An exposed valine on a short helix sits at the heart of this binding site, with other nonpolar side chains beside it and glutamates around the rim. The target is a helix-turn-helix DNA binding domain protein from Fromanvirus, and the binder is a 94-residue helical minibinder. All structures and binding effects here come from computation, not from measurement.

Target sequence: MTAMLDVRPRARSTDPEASHDAAARLSTADTHCRALLEAFAVVAPEALTDVEAAELIGMDRVEAGRRGADLRAKGLIRWVLDRESGKPVRRYMESTGRRCGISKVTEQGLAFLAS

Starting binder: HLKSESEDDRDRKRDYLKQLKKQLKFLNRRYSEGKLPESDEVEKKKDELVKKLDRLKENNPSIKEMAKLQLEFYRFAEKFMSKEDFKEFIEMLQ

Co-folded model of the target and the binder:
């Protein structure tokens, strides 16, 4: 039994072949979630955008955005918020031309990796 | 800027190098104490990491270069250390 984040892809049918595809996607998503979490963990206490974390580990940026959302939903990484405004701190990303939120690994995220 | 970017960058780099040195010292200690598997693979990889850190210190590394080496330290620890020692390594990341 793995201690990886529970990622639940949606299967659209009971077809055995469709069930195999869903299971394969779940396994890949769990692997990507752990890899992305590792990127945030190894730079602690620094914060990264999902794009920066993706670049560190060679992950596709779109995939990193999806997996980052999963990690935040499970509390394994967390947006860095400005204490006064309560709004996300953002970093300009020249590669995208946009300001992106930054995240840090949480104590729960580190405990997950250590388990 | 509330602080000079170059001053903050130097502080970040210094702290990062200190962390890498601490982690490598931990890895080397466990190796010398016989707490890692006795194999050519472990010895060669450990020696490779030592050389990489030495070269990195000599070459005015970027934060990205340091982070990549720290990921290699993480991979080594995950693969070769006991669960207890790996937990201690992870705690060093805080």
């Amino acid at each position: 039994m793995t201690a990886m984040l529970d990622v639940r892809p949606r299967a659209r049918s009971t077809d055995p072949e469709a069930s195999h595809d869903a299971a394969a996607r779940l396994s890949t998503a769990d692997t990507h979630c752990r890899a992305l979490l590792e990127a945030f963990a190894v730079v602690a206490p620094e914060a990264l955008t999902d794009v920066e974390a993706a670049e560190l580990i060679g992950m596709d940026r779109v995939e990193a955005g999806r997996r980052g959302a999963d990690l935040r939903a499970k509390g394994l990484i967390r947006w860095v918020l400005d204490r006064e405004s309560g709004k996300p701190v953002r970093r300009y990303m020249e590669s995208t031309g946009r300001r992106c939120g930054i995240s840090k690994v949480t104590e729960q995220g580190l405990a997950f990796l250590a388990s | 800027h509330l602080k000079s970017e170059s001053e903050d960058d130097r502080d970040r780099k210094r702290d990062y190098l200190k962390q890498l040195k601490k982690q490598l010292k931990f890895l080397n200690r466990r190796y010398s104490e016989g707490k890692l598997p006795e194999s050519d693979e472990v010895e060669k990889k450990k020696d490779e990491l030592v050389k990489k850190l030495d070269r990195l210190k000599e070459n005015n590394p970027s934060i990205k270069e340091m982070a990549k080496l720290q990921l290699e330290f993480y991979r080594f620890a995950e693969k070769f250390m006991s669960k207890e020692d790996f937990k201690e390594f992870i705690e060093m990341l805080q």

That valine is the target's V42. In the starting model, the binder's third helix lies across it, the first helix reaches the loop holding the target's E46, and the fourth rests on the target's L110 and A114. Each round edits the best design so far and is compared with it.

## Round 1: E78Q+I90V

Does E78Q+I90V lose or gain affinity? It is predicted to gain. On helix 3, the binder's E78 forms a salt bridge with the target's R34 but sits close to the like-charged E38. Glutamine gives up the bridge and hydrogen-bonds to E38 instead. On helix 4, valine keeps isoleucine's packing against the target's L110 and A114.

Relief of charge repulsion is a plausible cause, though neither edit is tested alone. Both are carried forward.

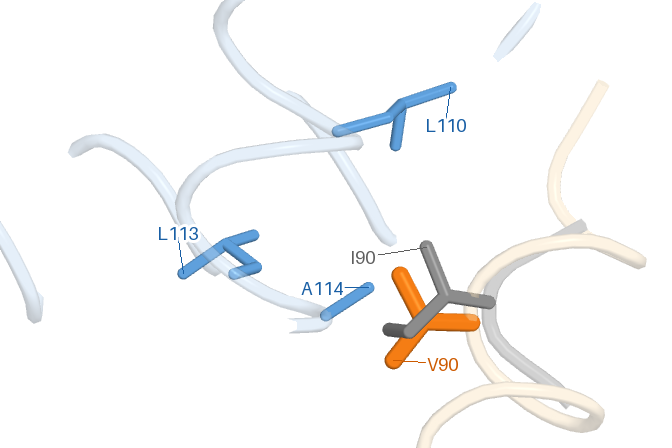
I90V is shown near the target's L110, L113 and A114, with the old side chain gray, the new one orange and target residues blue. In every panel, a dashed line is a polar contact in that particular model; some don't hold up in repeat predictions, and the text doesn't count them.

## Round 2: K83A

Is K83A worth making? Probably not, since binding is predicted to fall sharply. The binder's K83, on helix 4, only grazes the target's S115, and alanine makes no lasting contact. So small a change in contacts does not explain the loss. Lysine stays.

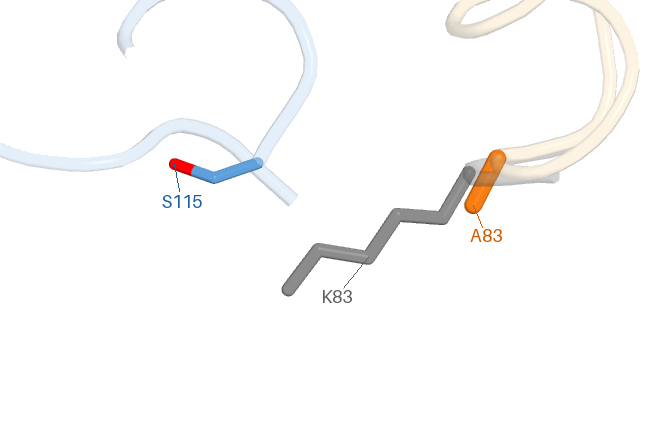
K83A is shown near the target's S115.

## Round 3: L93V

How would L93V change the interaction? It is expected to weaken it greatly. The binder's L93, on helix 4, nestles against the target's A41, V42 and L110. With valine, the model cannot place the binder reliably. A shorter side chain may fail to span this nonpolar patch, and valine also suits helices less well. The edit is dropped.

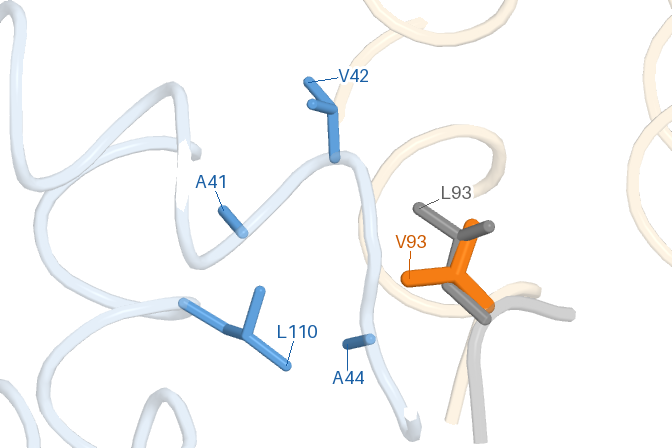
L93V is shown with the target's A41, V42, A44 and L110.

## Round 4: K64S+Y74D

Would K64S+Y74D bind less well than the best design so far? Yes, far less well in the prediction, and its position on the target becomes uncertain. Both edits lie on helix 3. The binder's K64 only brushes the target's E55, whereas Y74 packs against E38 and V42 and hydrogen-bonds to E38.

Aspartate removes the ring and would put a negative charge beside E38. That makes Y74D the likelier culprit, but this round cannot separate the two. Neither is kept.

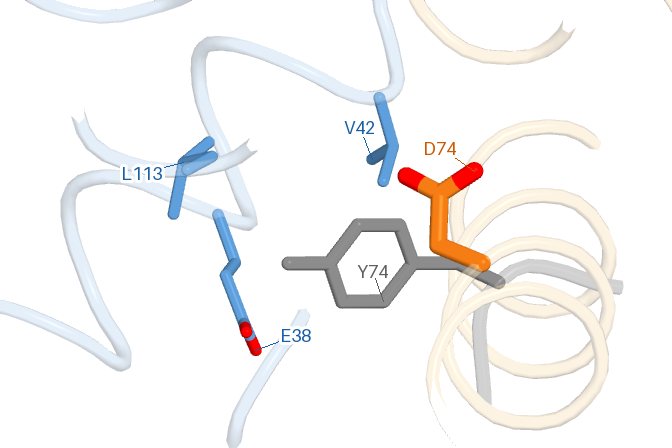
Y74D is shown with the target's E38, V42 and L113.

## Round 5: L71E+L93M

Does binding drop with L71E+L93M? Yes, it is predicted to drop steeply, with no dependable bound arrangement. The binder's L71, on helix 3, lies against the target's V42 and L56, while L93 covers A41, V42 and L110.

Glutamate would bring a charge onto a greasy surface, and methionine, though nonpolar, differs from leucine in shape and flexibility. Either could contribute, and both leucines stay.

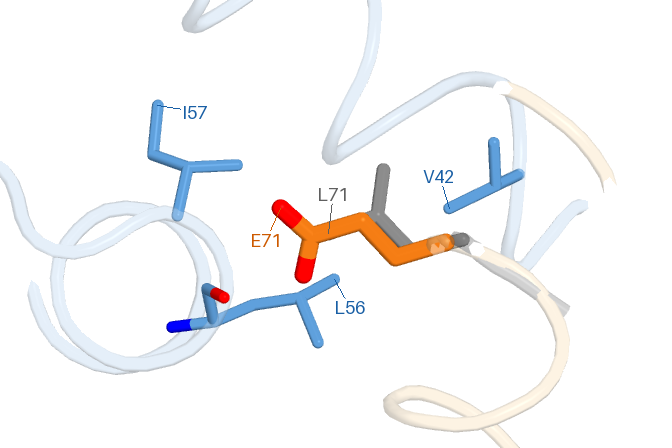
L71E is shown near the target's V42, L56 and I57, with the variant laid onto the earlier design's pose.

## Round 6: Y74H

Does Y74H favour or disfavour binding? The model disfavours it strongly. Histidine still touches the target's E38, but loses tyrosine's hydrogen bond to it and the packing against V42. The binder's Q78 also loses its bond to E38.

Tyrosine seems to do two jobs, covering nonpolar surface with its ring and reaching a carboxylate with its hydroxyl. Neither histidine nor aspartate offers that combination, and Y74 stays.

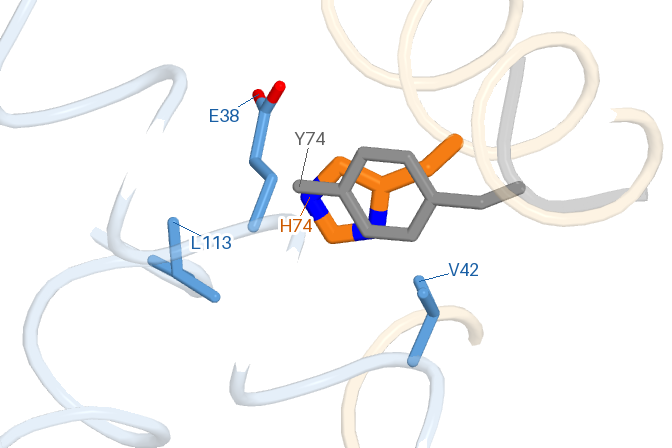
Y74H is shown with the target's E38, V42 and L113.

## Round 7: L53Y+P61A

Is affinity lost or gained with L53Y+P61A? A gain is predicted. The binder's position 53 is on helix 2 and position 61 is in a loop, and neither holds a contact with the target before or after. Elsewhere, the binder's Q94 picks up the target's L110, while L93 slips off V42.

These contacts do not account for the gain, which may come indirectly through the binder's fold. Both edits are carried forward.

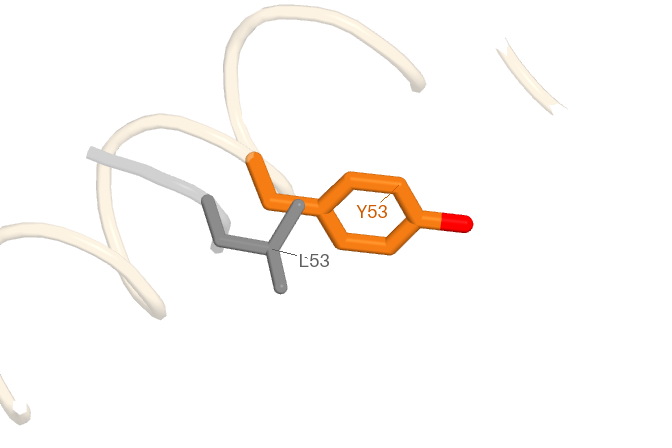
L53Y is shown, with no target residue close enough to draw.

## Round 8: L71W

Is L71W worth a try? Probably not, as a large fall in binding is predicted. Tryptophan keeps leucine's contacts with the target's V42 and L56 and adds E38, A39 and I57. However, the binder's R12, Y16 and A67 lose their packing against E46, V43 and L56, respectively.

The bulky ring may prop the partners apart, so touching more residues at one position need not improve the overall fit. Leucine remains.

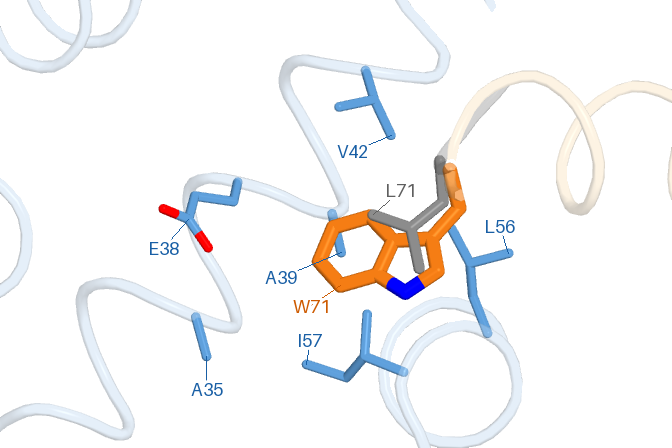
L71W is shown among the target's A35, E38, A39, V42, L56 and I57.

## Round 9: D15N

What would D15N do to the interaction? It is predicted to strengthen it. The binder's D15, on helix 1, sits close to the target's E46, two negative charges together. Asparagine is similar in size but neutral, and it both hydrogen-bonds to E46 and packs against it.

Turning repulsion into a bond probably explains the gain, even though the binder's Q70 loses its hydrogen bond to the backbone of the target's V42. D15N is kept.

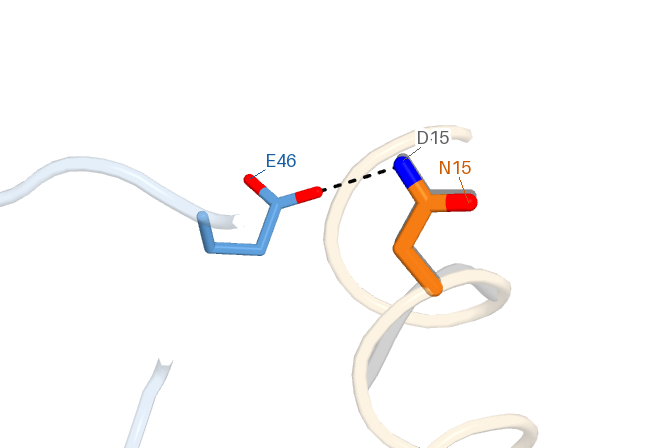
D15N is shown beside the target's E46.

## Round 10: K3P

Would the K3P variant bind less well? No, it is expected to bind about as well. Position 3 lies in a loop at the binder's N-terminus, where neither lysine nor proline engages the target. The edit is not adopted.

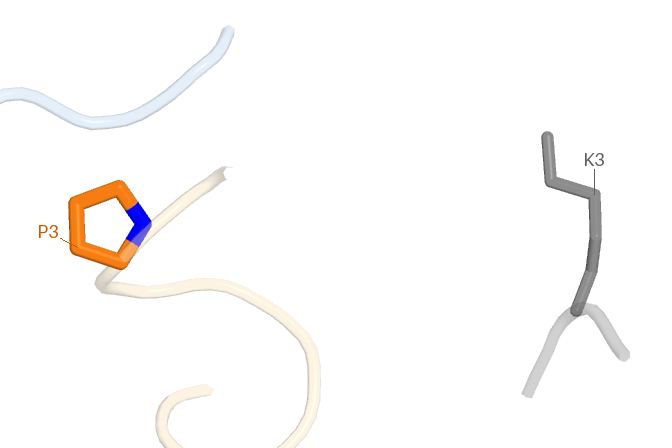
K3P is shown with the old binder laid onto the new pose and no target residue close enough to draw.

## Round 11: Q70L

Does Q70L make binding drop? No, predicted binding climbs. The binder's Q70, on helix 3, now only packs against the target's V42, while leucine covers both V42 and V43. A salt bridge also appears between the binder's D8 and the target's R91.

With glutamine's backbone hydrogen bond already gone, a nonpolar side chain seems the better match for two valines. Q70L is carried forward.

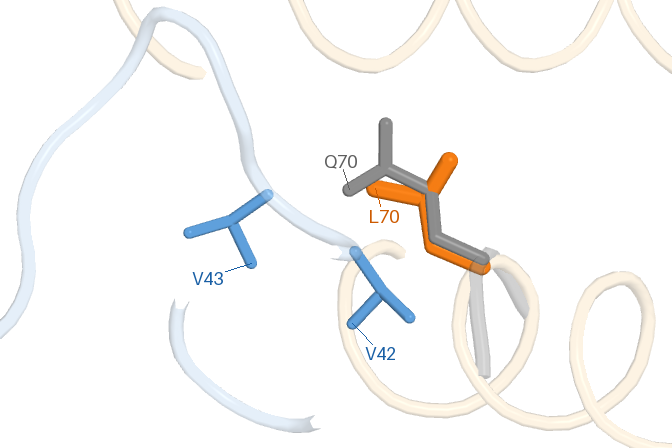
Q70L is shown with the target's V42 and V43.

## Round 12: Q23N

Is binding favoured or disfavoured by Q23N? Neither, according to the model. This edit shortens an amide side chain on the binder's helix 1, and neither version makes a stable contact with the target. Glutamine stays.

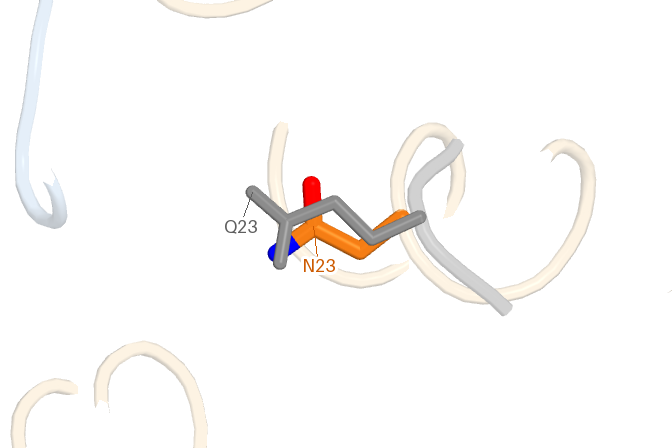
Q23N is shown, with no target residue near enough to draw.

## Round 13: K64L

Does K64L lose or gain affinity? Neither loss nor gain is predicted. In the best design so far, the binder's K64 packs against the target's E55 and forms a salt bridge with it. Leucine keeps only the packing. The bridge apparently adds little, perhaps because water competes for charges at the rim. The edit is set aside.

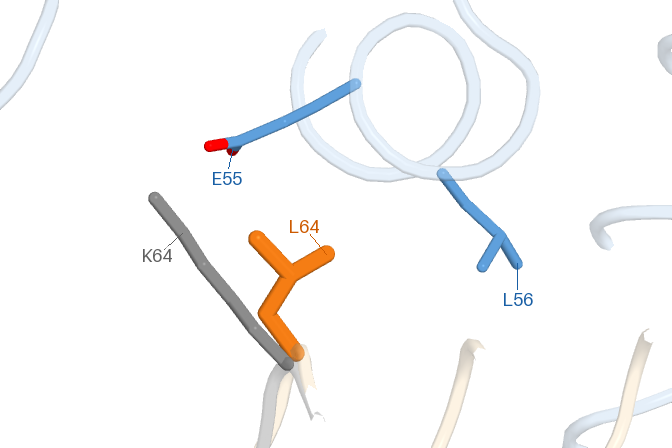
K64L is shown near the target's E55 and L56.

## Round 14: R75N

Is R75N worthwhile? Not for binding, where no real change is expected. The binder's R75, on helix 3, forms a salt bridge with the target's E38. Asparagine makes no steady contact, and the binder's Q78 loses its hydrogen bond to E38 too. Both links seem dispensable here, but with nothing gained, arginine stays.

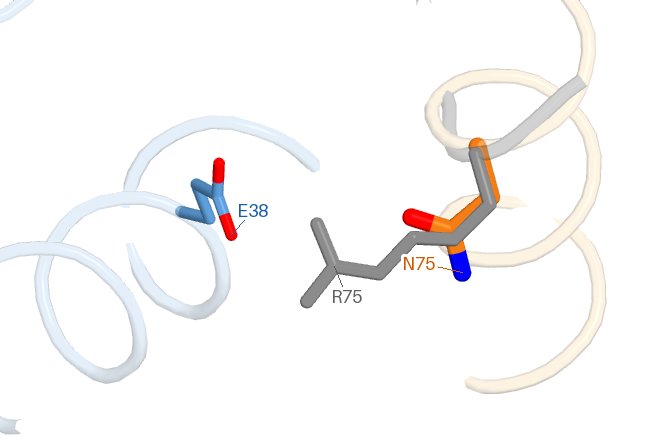
R75N is shown near the target's E38.

## Round 15: R12E+Q19S

How would R12E+Q19S alter the interaction? The prediction is that it likely would not. On helix 1, the binder's R12 packs against the target's E46 and R91 and pairs with E52, but shares R91's positive charge. Glutamate pairs with R91 instead and sits against the like-charged E46.

Serine at 19 gives up glutamine's hydrogen bond to the backbone of the target's A44 and just skims A44 and P45. The binder's D8 also loses R91, and L70 loses V43. Gains and losses may cancel, and neither edit is kept.

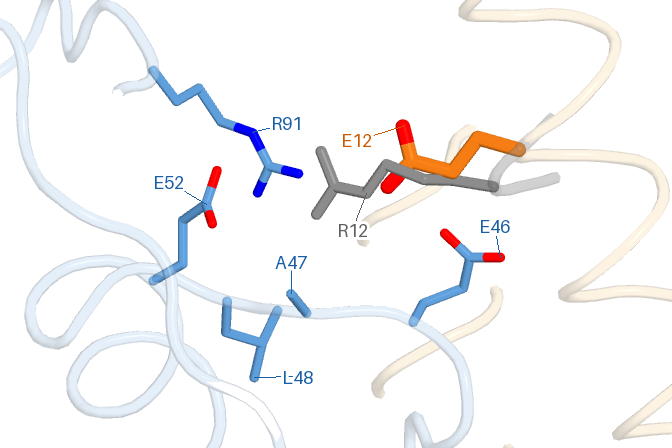
R12E is shown among the target's E46, A47, L48, E52 and R91.

## Round 16: K68I+R75K

Would K68I+R75K bind less well? No, about as well in the model. On helix 3, position 68 has only slight contact with the target's L56 as either lysine or isoleucine. Lysine at 75 preserves the salt bridge with the target's E38, while the binder's K64 loses its bridge to E55. The pair is not adopted.

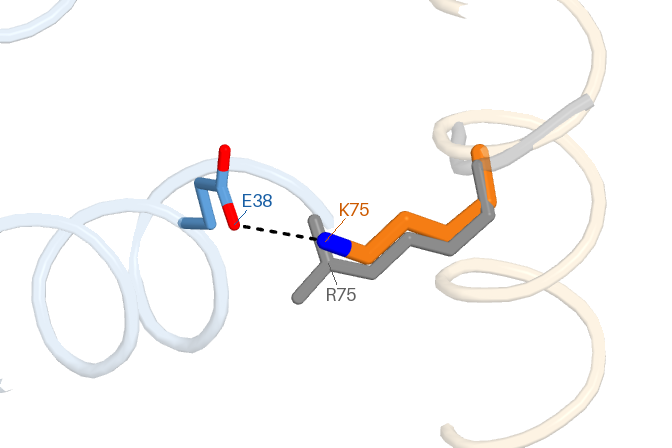
R75K is shown beside the target's E38.

## What the target wants

The best design overall comes from round 11 and carries D15N+L53Y+P61A+Q70L+E78Q+I90V. It is predicted to bind far better than the start, with a confidently modelled interface.

Final binder: HLKSESEDDRDRKRNYLKQLKKQLKFLNRRYSEGKLPESDEVEKKKDELVKKYDRLKENNASIKEMAKLLLEFYRFAQKFMSKEDFKEFVEMLQ

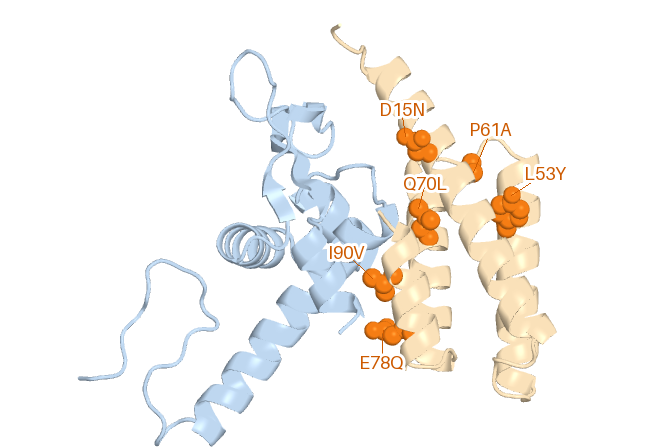
The whole final complex is shown with the target pale blue, the binder pale orange and side chains that differ from the start as orange spheres.

The predictions favour a closely fitted nonpolar centre. Leucines at binder positions 70 and 71 cover the target's V42, V43 and L56, while Y74 rests on V42 and hydrogen-bonds to E38. The binder's V90 and L93 extend that surface over the target's A41, L110, L113 and A114.

Beside the target's E46 and E38, the predictions favour neutral hydrogen-bond donors: asparagine at binder position 15 and, less certainly, glutamine at 78. The salt bridges from positions 64 and 75 appear optional. K83 and the Y53 and A61 pair are worth retaining, though their contacts do not say why.

The changes to avoid, on these predictions, are a bulky ring at 71, a shorter side chain at 93, a small substitute for Y74 and, probably, a negative charge in the nonpolar centre.